Researcher: The target is a bacterial VRR-NUC domain-containing protein: MRESTLQRRAIEYLRESGAYVFKVVGSAMQQRGTPDILCCYRGRMMGIEFKQPCKKPTKLQEVELQKIRDSGGIGVVIDDLM

The starting binder is a nanobody: EVQLVESGGGLVQAGGSLRLSCVASGISIKGLVLAWYRQPPGNERDWVATIILGFASYADSVKGRFTVSRDNAKNTLYLQMNSLEPEDTATYYCWDSDHRIWGQGTLVTVSS

Folding the sequences together gives this model.
Amino acid sequence: MRESTLQRRAIEYLRESGAYVFKVVGSAMQQRGTPDILCCYRGRMMGIEFKQPCKKPTKLQEVELQKIRDSGGIGVVIDDLM
Amino acid sequence: EVQLVESGGGLVQAGGSLRLSCVASGISIKGLVLAWYRQPPGNERDWVATIILGFASYADSVKGRFTVSRDNAKNTLYLQMNSLEPEDTATYYCWDSDHRIWGQGTLVTVSS
Repeated sequence: MRESTLQRRAIEYLRESGAYVFKVVGSAMQQRGTPDILCCYRGRMMGIEFKQPCKKPTKLQEVELQKIRDSGGIGVVIDDLM
Repeated sequence: EVQLVESGGGLVQAGGSLRLSCVASGISIKGLVLAWYRQPPGNERDWVATIILGFASYADSVKGRFTVSRDNAKNTLYLQMNSLEPEDTATYYCWDSDHRIWGQGTLVTVSS
């Protein structure tokens, strides 16, 4: 499944499950490593990075996800729907 | 009272497999954000895997070897660990991010 299709289906599923989801659109002025989407699910902030199965998040992306976890949020990398 | 109880740890040779269980009581696990963490001897607690709705996410060091799953009917979170390496030696904890509760941990020792 292409990364863009995975992201679209994941956003639909999250919204159907009650999450408030917005897609982060990058710009030259934006902080690097920002997750692909941010959402609120069950009162928790969640940062989600999408990757094809054989690709890894960059070190900067991993650091940003860990900052979210350290702040009490949820940071995850998704490469498939179960 | 909400409790998480891990089990299934033990001694295993490198290349082996173990399945950890985390049984929840006092709550239904359906829809919760659940995770596995591990603490190697003398080190900090590291994230291993998270399960959210129909998604699973894994730390790079375990991806392709570990599989997280849940059984809502048994109110149990699982971690299937394959191709174990000595670096996987740690106390493994389940974590309920909704209630911010840790289990007591189960020790996994992987010998070479």

Where do they meet?

Modeller: The nanobody's CDR2 lies against target helix residues A10, Y13, L14 and S17, strand residues Y41, M46 and V76 to I78, and the end of the chain. CDR1 reaches Y41 and I74, while CDR3 meets R42 and R44. Nanobody numbering is sequential. All structures and binding effects here are predicted, not measured.

Researcher: Could swapping F to D at position 55 and S to N at position 57 boost binding?

Modeller: No, it likely reduces binding. Binder F55 rests among target A10, Y13, L14, I78 and L81, and S57 hydrogen-bonds to the target's V77 backbone. The candidate has no reliable pose. A charge probably suits that greasy patch poorly, though either swap could contribute.

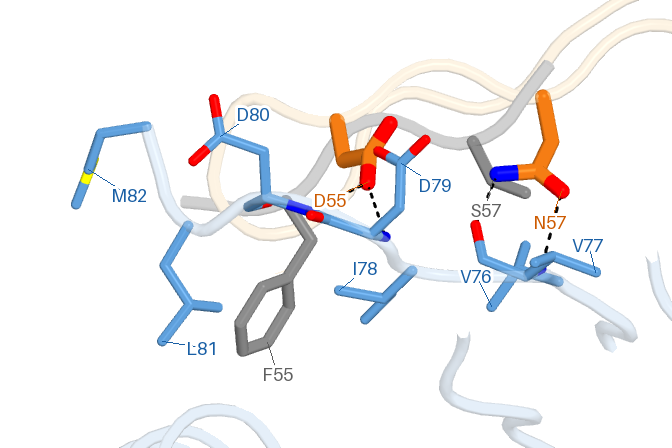
F to D at 55 and S to N at 57 near target V76 to M82, with old side chains gray, new ones orange and target residues blue. Each close-up shows one of several predicted models, with close polar atoms joined by dashes; the text goes by what most predictions agree on, which may be fewer bonds.

Researcher: Any penalty from I to V at position 52 with F to V at position 55?

Modeller: Yes, a predicted penalty, again without a dependable pose. Binder I52 touches target Y41 and M46, and F55 spans the hydrophobic patch. Both swaps shrink side chains, so the pair may leave too little to fill the site.

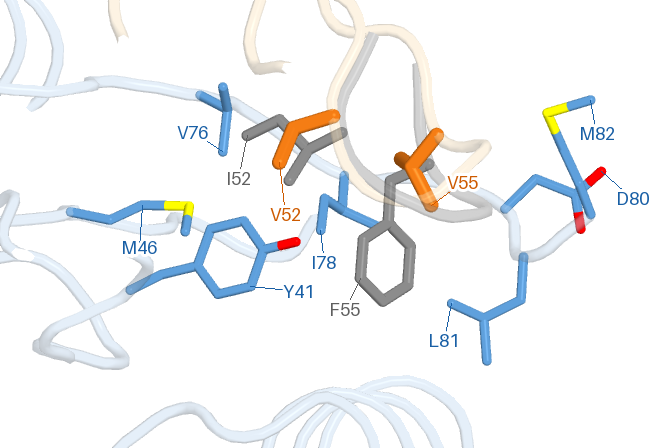
I to V at 52 and F to V at 55, with target Y41, M46, I78 and L81.

Researcher: Do L to E at position 32 and D to Q at position 98 undermine what the parent does well?

Modeller: No, the candidate is predicted to keep pace, and the parent stays. Binder L32 only grazes target R42, whereas E32 forms a salt bridge with it. Q98 gives up the D98 bridge to that arginine and makes a backbone hydrogen bond to target R44. In effect, the bridge just moves.

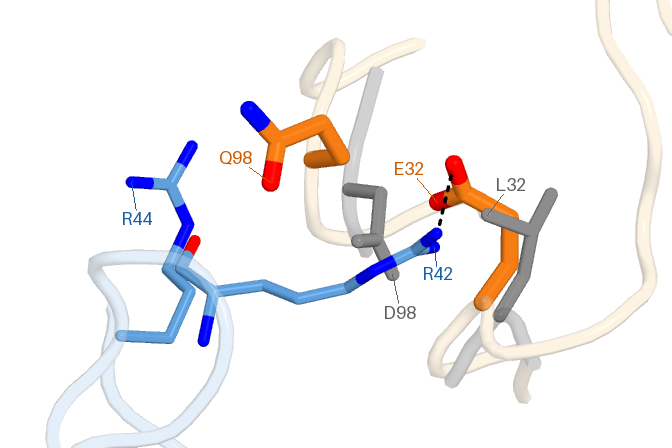
L to E at 32 and D to Q at 98, with target R42 and R44.

Researcher: What do G to K at position 54 and S to N at position 97 do to affinity?

Modeller: They raise predicted affinity, so this becomes the parent. Binder K54 lays its side chain against target Y13 and M82, replacing glycine's backbone hydrogen bonds. N97 trades serine's bonds to target R44 for contact with I74. Added packing may outweigh the lost bonds, but neither swap is isolated.

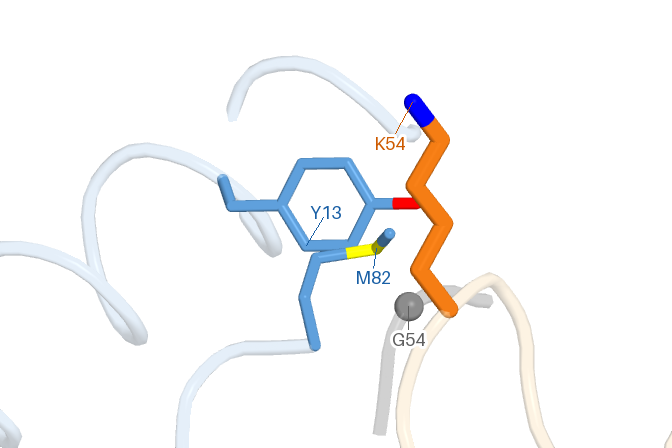
G to K at 54, with target Y13 and M82.

Researcher: Say we engineer L to M at position 32. Gain, loss or no real change?

Modeller: No real change is predicted, and we keep the parent. Methionine settles against target R42, which leucine hardly reaches, but that contact seems to count for little.

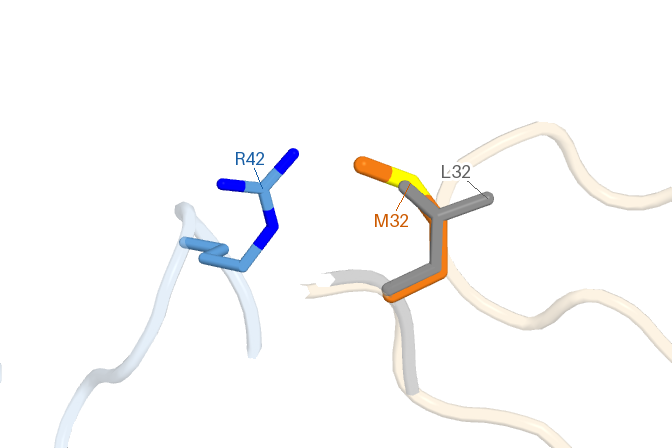
L to M at 32, with target R42.

Researcher: Do L to V at position 53 and R to D at position 100 make the binder less effective?

Modeller: Yes, far less in the prediction, with no convincing pose. Binder L53 nestles among target Y13, S17 and Y41, which valine may be too short to span. R100 lies near the like-charged target R44, so an acid looks attractive, but R100 also packs there and hydrogen-bonds to the target's G72 backbone.

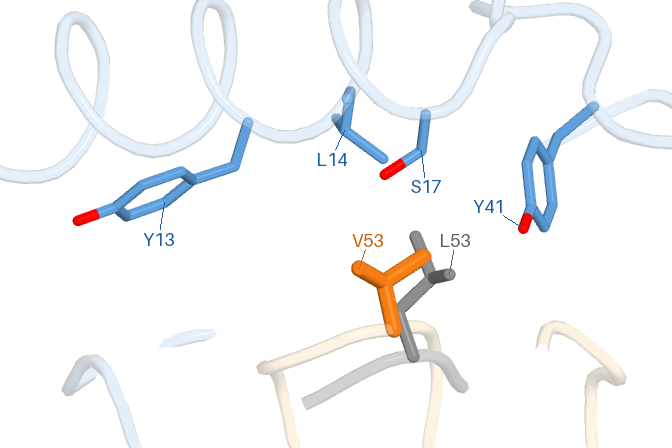
L to V at 53, with target Y13, L14, S17 and Y41.

Researcher: Could L to T at position 53 and N to Q at position 97 strengthen binding?

Modeller: No, they likely weaken it greatly. Binder Q97 keeps target I74 and adds a hydrogen bond to the G72 backbone. However, T53 loses target Y13 and S17 and scarcely reaches Y41. I suspect that lost packing matters more.

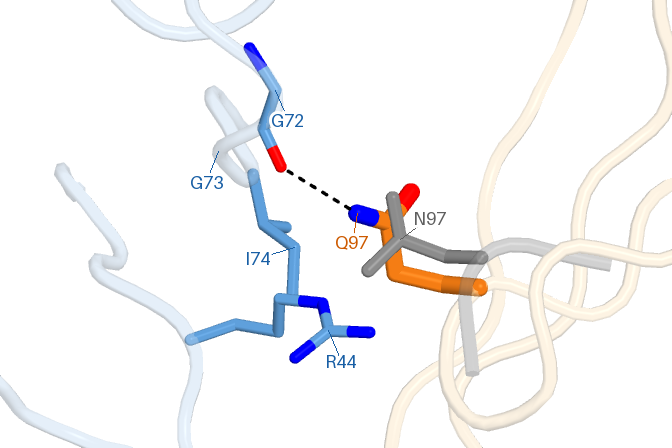
N to Q at 97, with target R44, G72, G73 and I74.

Researcher: Is there a cost to T to L at position 50 with K to V at position 54?

Modeller: Yes, a predicted cost. Binder L50 touches target V76 as threonine does. V54 keeps target Y13 and exchanges packing on M82 for a backbone hydrogen bond. Meanwhile, binder L53 and F55 both lose Y13, and W47 leaves target R69, suggesting a less favorable seating.

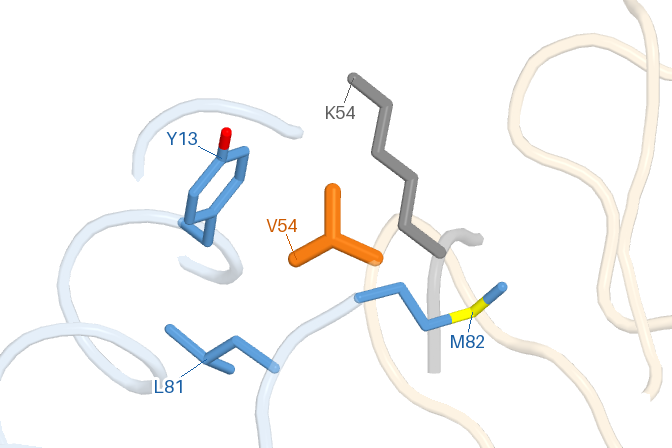
K to V at 54, with target Y13, L81 and M82.

Researcher: Do L to T at position 53 and S to H at position 57 undercut the parent?

Modeller: Yes, predicted binding falls. Binder H57 preserves serine's bond to the target's V77 backbone and adds packing there. T53 retains only target Y41, again giving up Y13 and S17. Binder W47 and T50 also lose their contacts, so the damage may be shared.

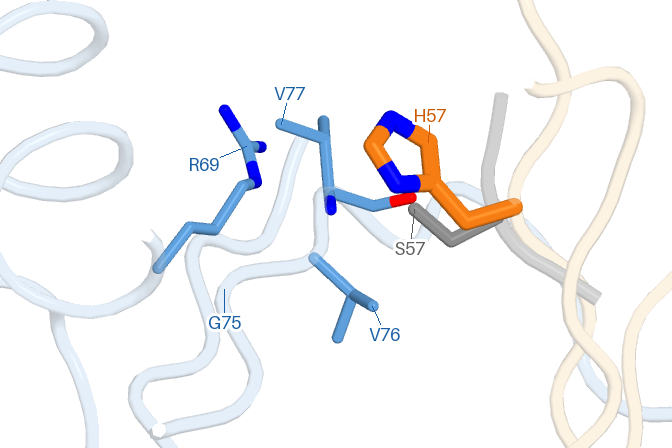
S to H at 57, with target R69, G75, V76 and V77.

Researcher: What does F to R at position 55 do to affinity?

Modeller: It sharply lowers predicted affinity and leaves no trustworthy pose. This swap stands alone, so position 55 clearly matters. Arginine is large, but its charged tip is presumably a poor substitute for a ring beside target L14, I78 and L81.

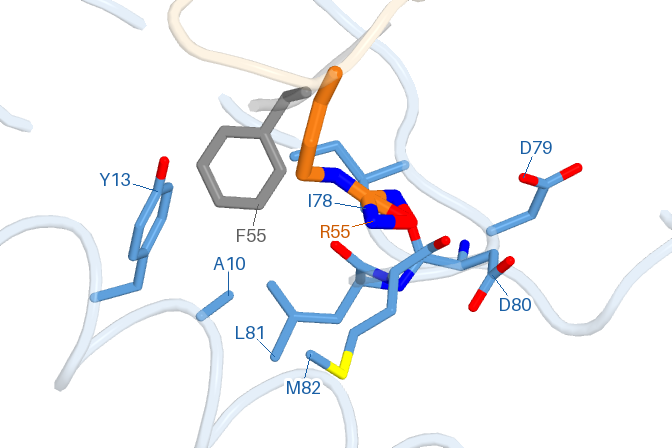
F to R at 55, with target A10, Y13, I78 and L81.

Researcher: Suppose we make K to G at position 54 and F to Y at position 55. Which way does binding go?

Modeller: The prediction is a loss. Binder G54 makes a backbone hydrogen bond to target Y13 but lacks lysine's packing. Y55 keeps target A10, Y13 and I78, while trading L14 and L81 for M82.

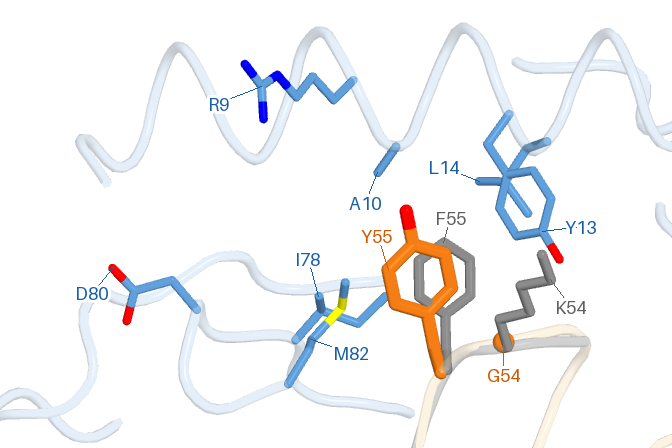
K to G at 54 and F to Y at 55, with target A10, Y13, I78 and M82.

Researcher: Does F to Y at position 55 alone make the binder less effective?

Modeller: No, it is predicted to be about equally effective, and the parent stays. Tyrosine loses target A10, L14 and L81, but its ring still meets Y13 and I78, apparently enough. That points to removing binder K54 as the previous candidate's problem.

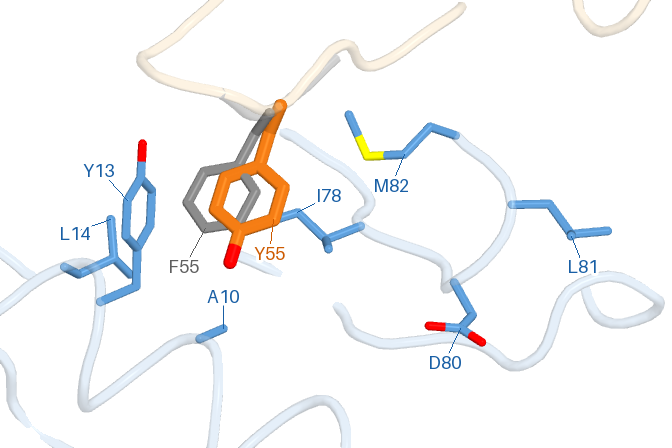
F to Y at 55, with target Y13, L14, I78 and L81.

Researcher: Could I to V at position 52 alone boost binding?

Modeller: Yes, it likely does, and this is the new parent. Valine touches target Y41 and M46 just like isoleucine, so those contacts don't explain the gain. Binder N97 picks up a backbone bond to target R44, but so do some unimproved candidates. Valine at 55 now looks the likelier culprit in the earlier pairing, although that parent differed.

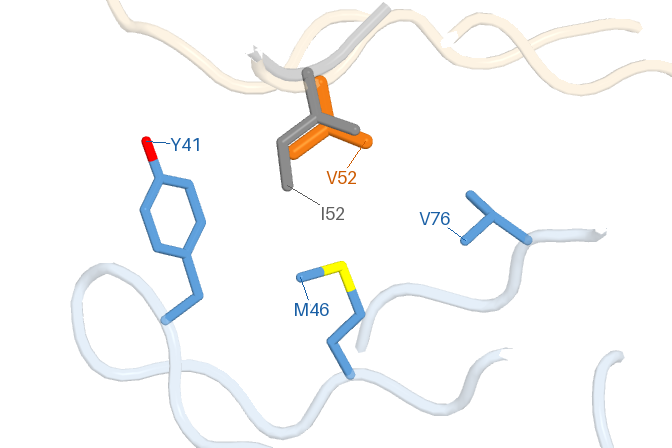
I to V at 52, with target Y41, M46 and V76.

Researcher: Any penalty from K to L at position 54 with S to V at position 57?

Modeller: Yes, a large predicted one. In this parent, binder K54 packs against target L81 and hydrogen-bonds to its backbone, whereas leucine keeps only Y13. V57 still touches target V76 but loses serine's bond to the V77 backbone. Binder V33, W47 and T50 shed contacts too. Both polar side chains may help register the loop.

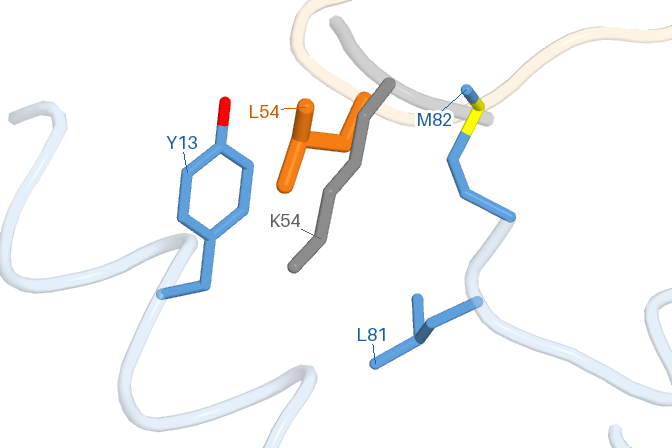
K to L at 54, with target Y13, L81 and M82.

Researcher: Do V to I at position 52 and F to T at position 55 undermine the parent?

Modeller: Yes, severely, according to the prediction. Binder I52 keeps the same partners but reverses a favorable swap. T55 hydrogen-bonds to the target's D80 backbone and keeps I78, yet abandons Y13, L14 and L81. That bond seems poor compensation for a ring.

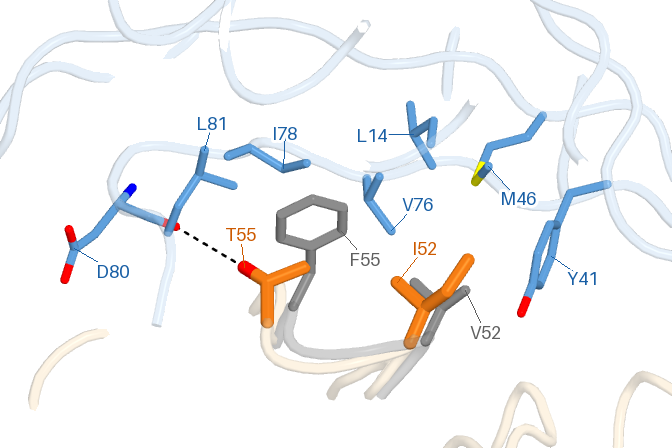
V to I at 52 and F to T at 55, with target Y41, M46, I78 and D80.

Researcher: How do G to N at position 31 and V to T at position 33 affect affinity?

Modeller: They raise predicted affinity, and both carry forward. Binder N31 keeps glycine's backbone bond to target R42, while T33 holds I74 and releases Y41. Elsewhere, binder V52 gains target I74, N97 adds a hydrogen bond to R44, and D98 loses packing on R42. The benefit may be indirect, and neither swap can claim it alone.

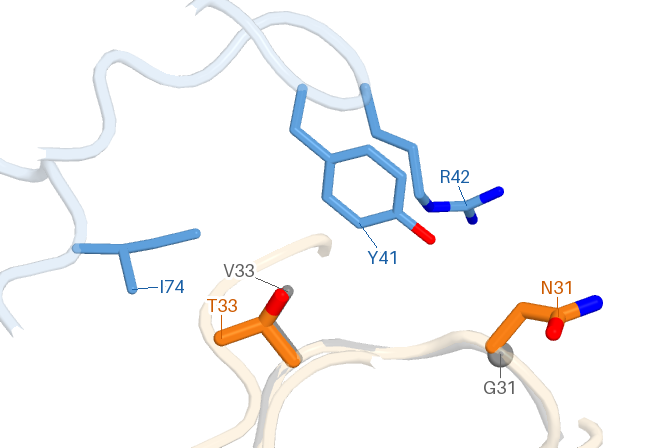
G to N at 31 and V to T at 33, with target Y41, R42 and I74.

Researcher: Say we introduce F to L at position 55 and N to T at position 97. Gain, loss or neither?

Modeller: A predicted loss. Binder L55 keeps only target I78 from the ring's patch, suggesting that hydrophobicity alone is insufficient. T97 retains the backbone bond to target R44 but drops asparagine's additional bond, and binder R100 loses packing on R44 and G72.

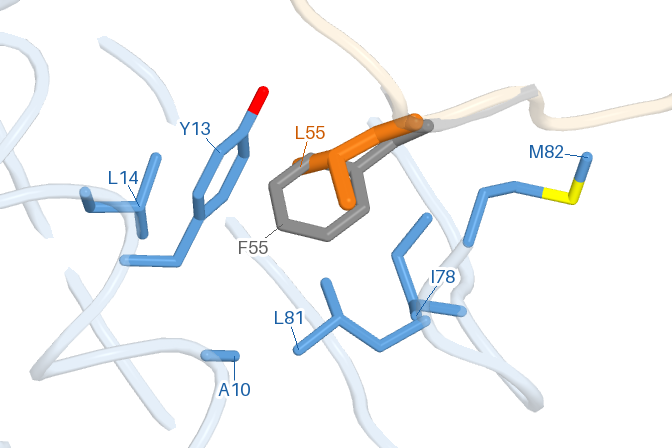
F to L at 55, with target Y13, L14, I78 and L81.

Researcher: Which design comes out best overall?

Modeller: The one with N31, T33, V52, K54 and N97. It is predicted to bind far better than the start, with moderate confidence in its interface: EVQLVESGGGLVQAGGSLRLSCVASGISIKNLTLAWYRQPPGNERDWVATIVLKFASYADSVKGRFTVSRDNAKNTLYLQMNSLEPEDTATYYCWDNDHRIWGQGTLVTVSS

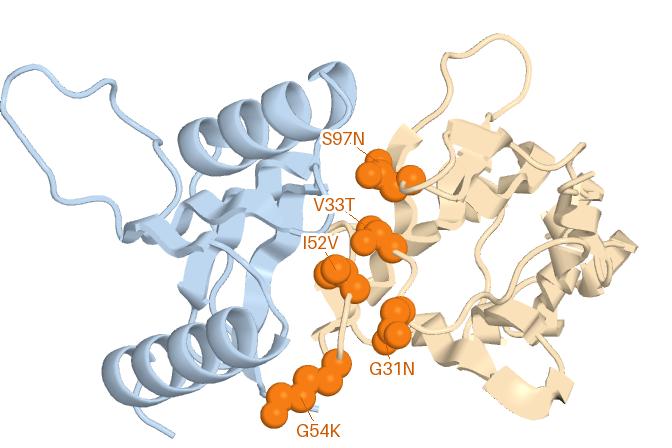
The final complex, with the target pale blue, the binder pale orange and side chains differing from the start as orange spheres.

Researcher: So what does this target want from a binder?

Modeller: The predictions favor an interface centered on CDR2. They want an aromatic ring at binder position 55 against target Y13 and I78, lysine at 54 reaching Y13 and the chain end, and valine over isoleucine at 52 beside Y41 and M46. Leucine at 53 and a hydrogen-bonding serine at 57 look worth keeping, though neither is changed alone.

Around that core, the favored design has N31 and T33 in CDR1, N97 bonding to target R44, and an acid pairing with target R42. Position 32 seems tolerant. The predictions argue against charged or small side chains at 55, shortening 53, and replacing the polar residues at 54 and 57 with purely hydrophobic ones.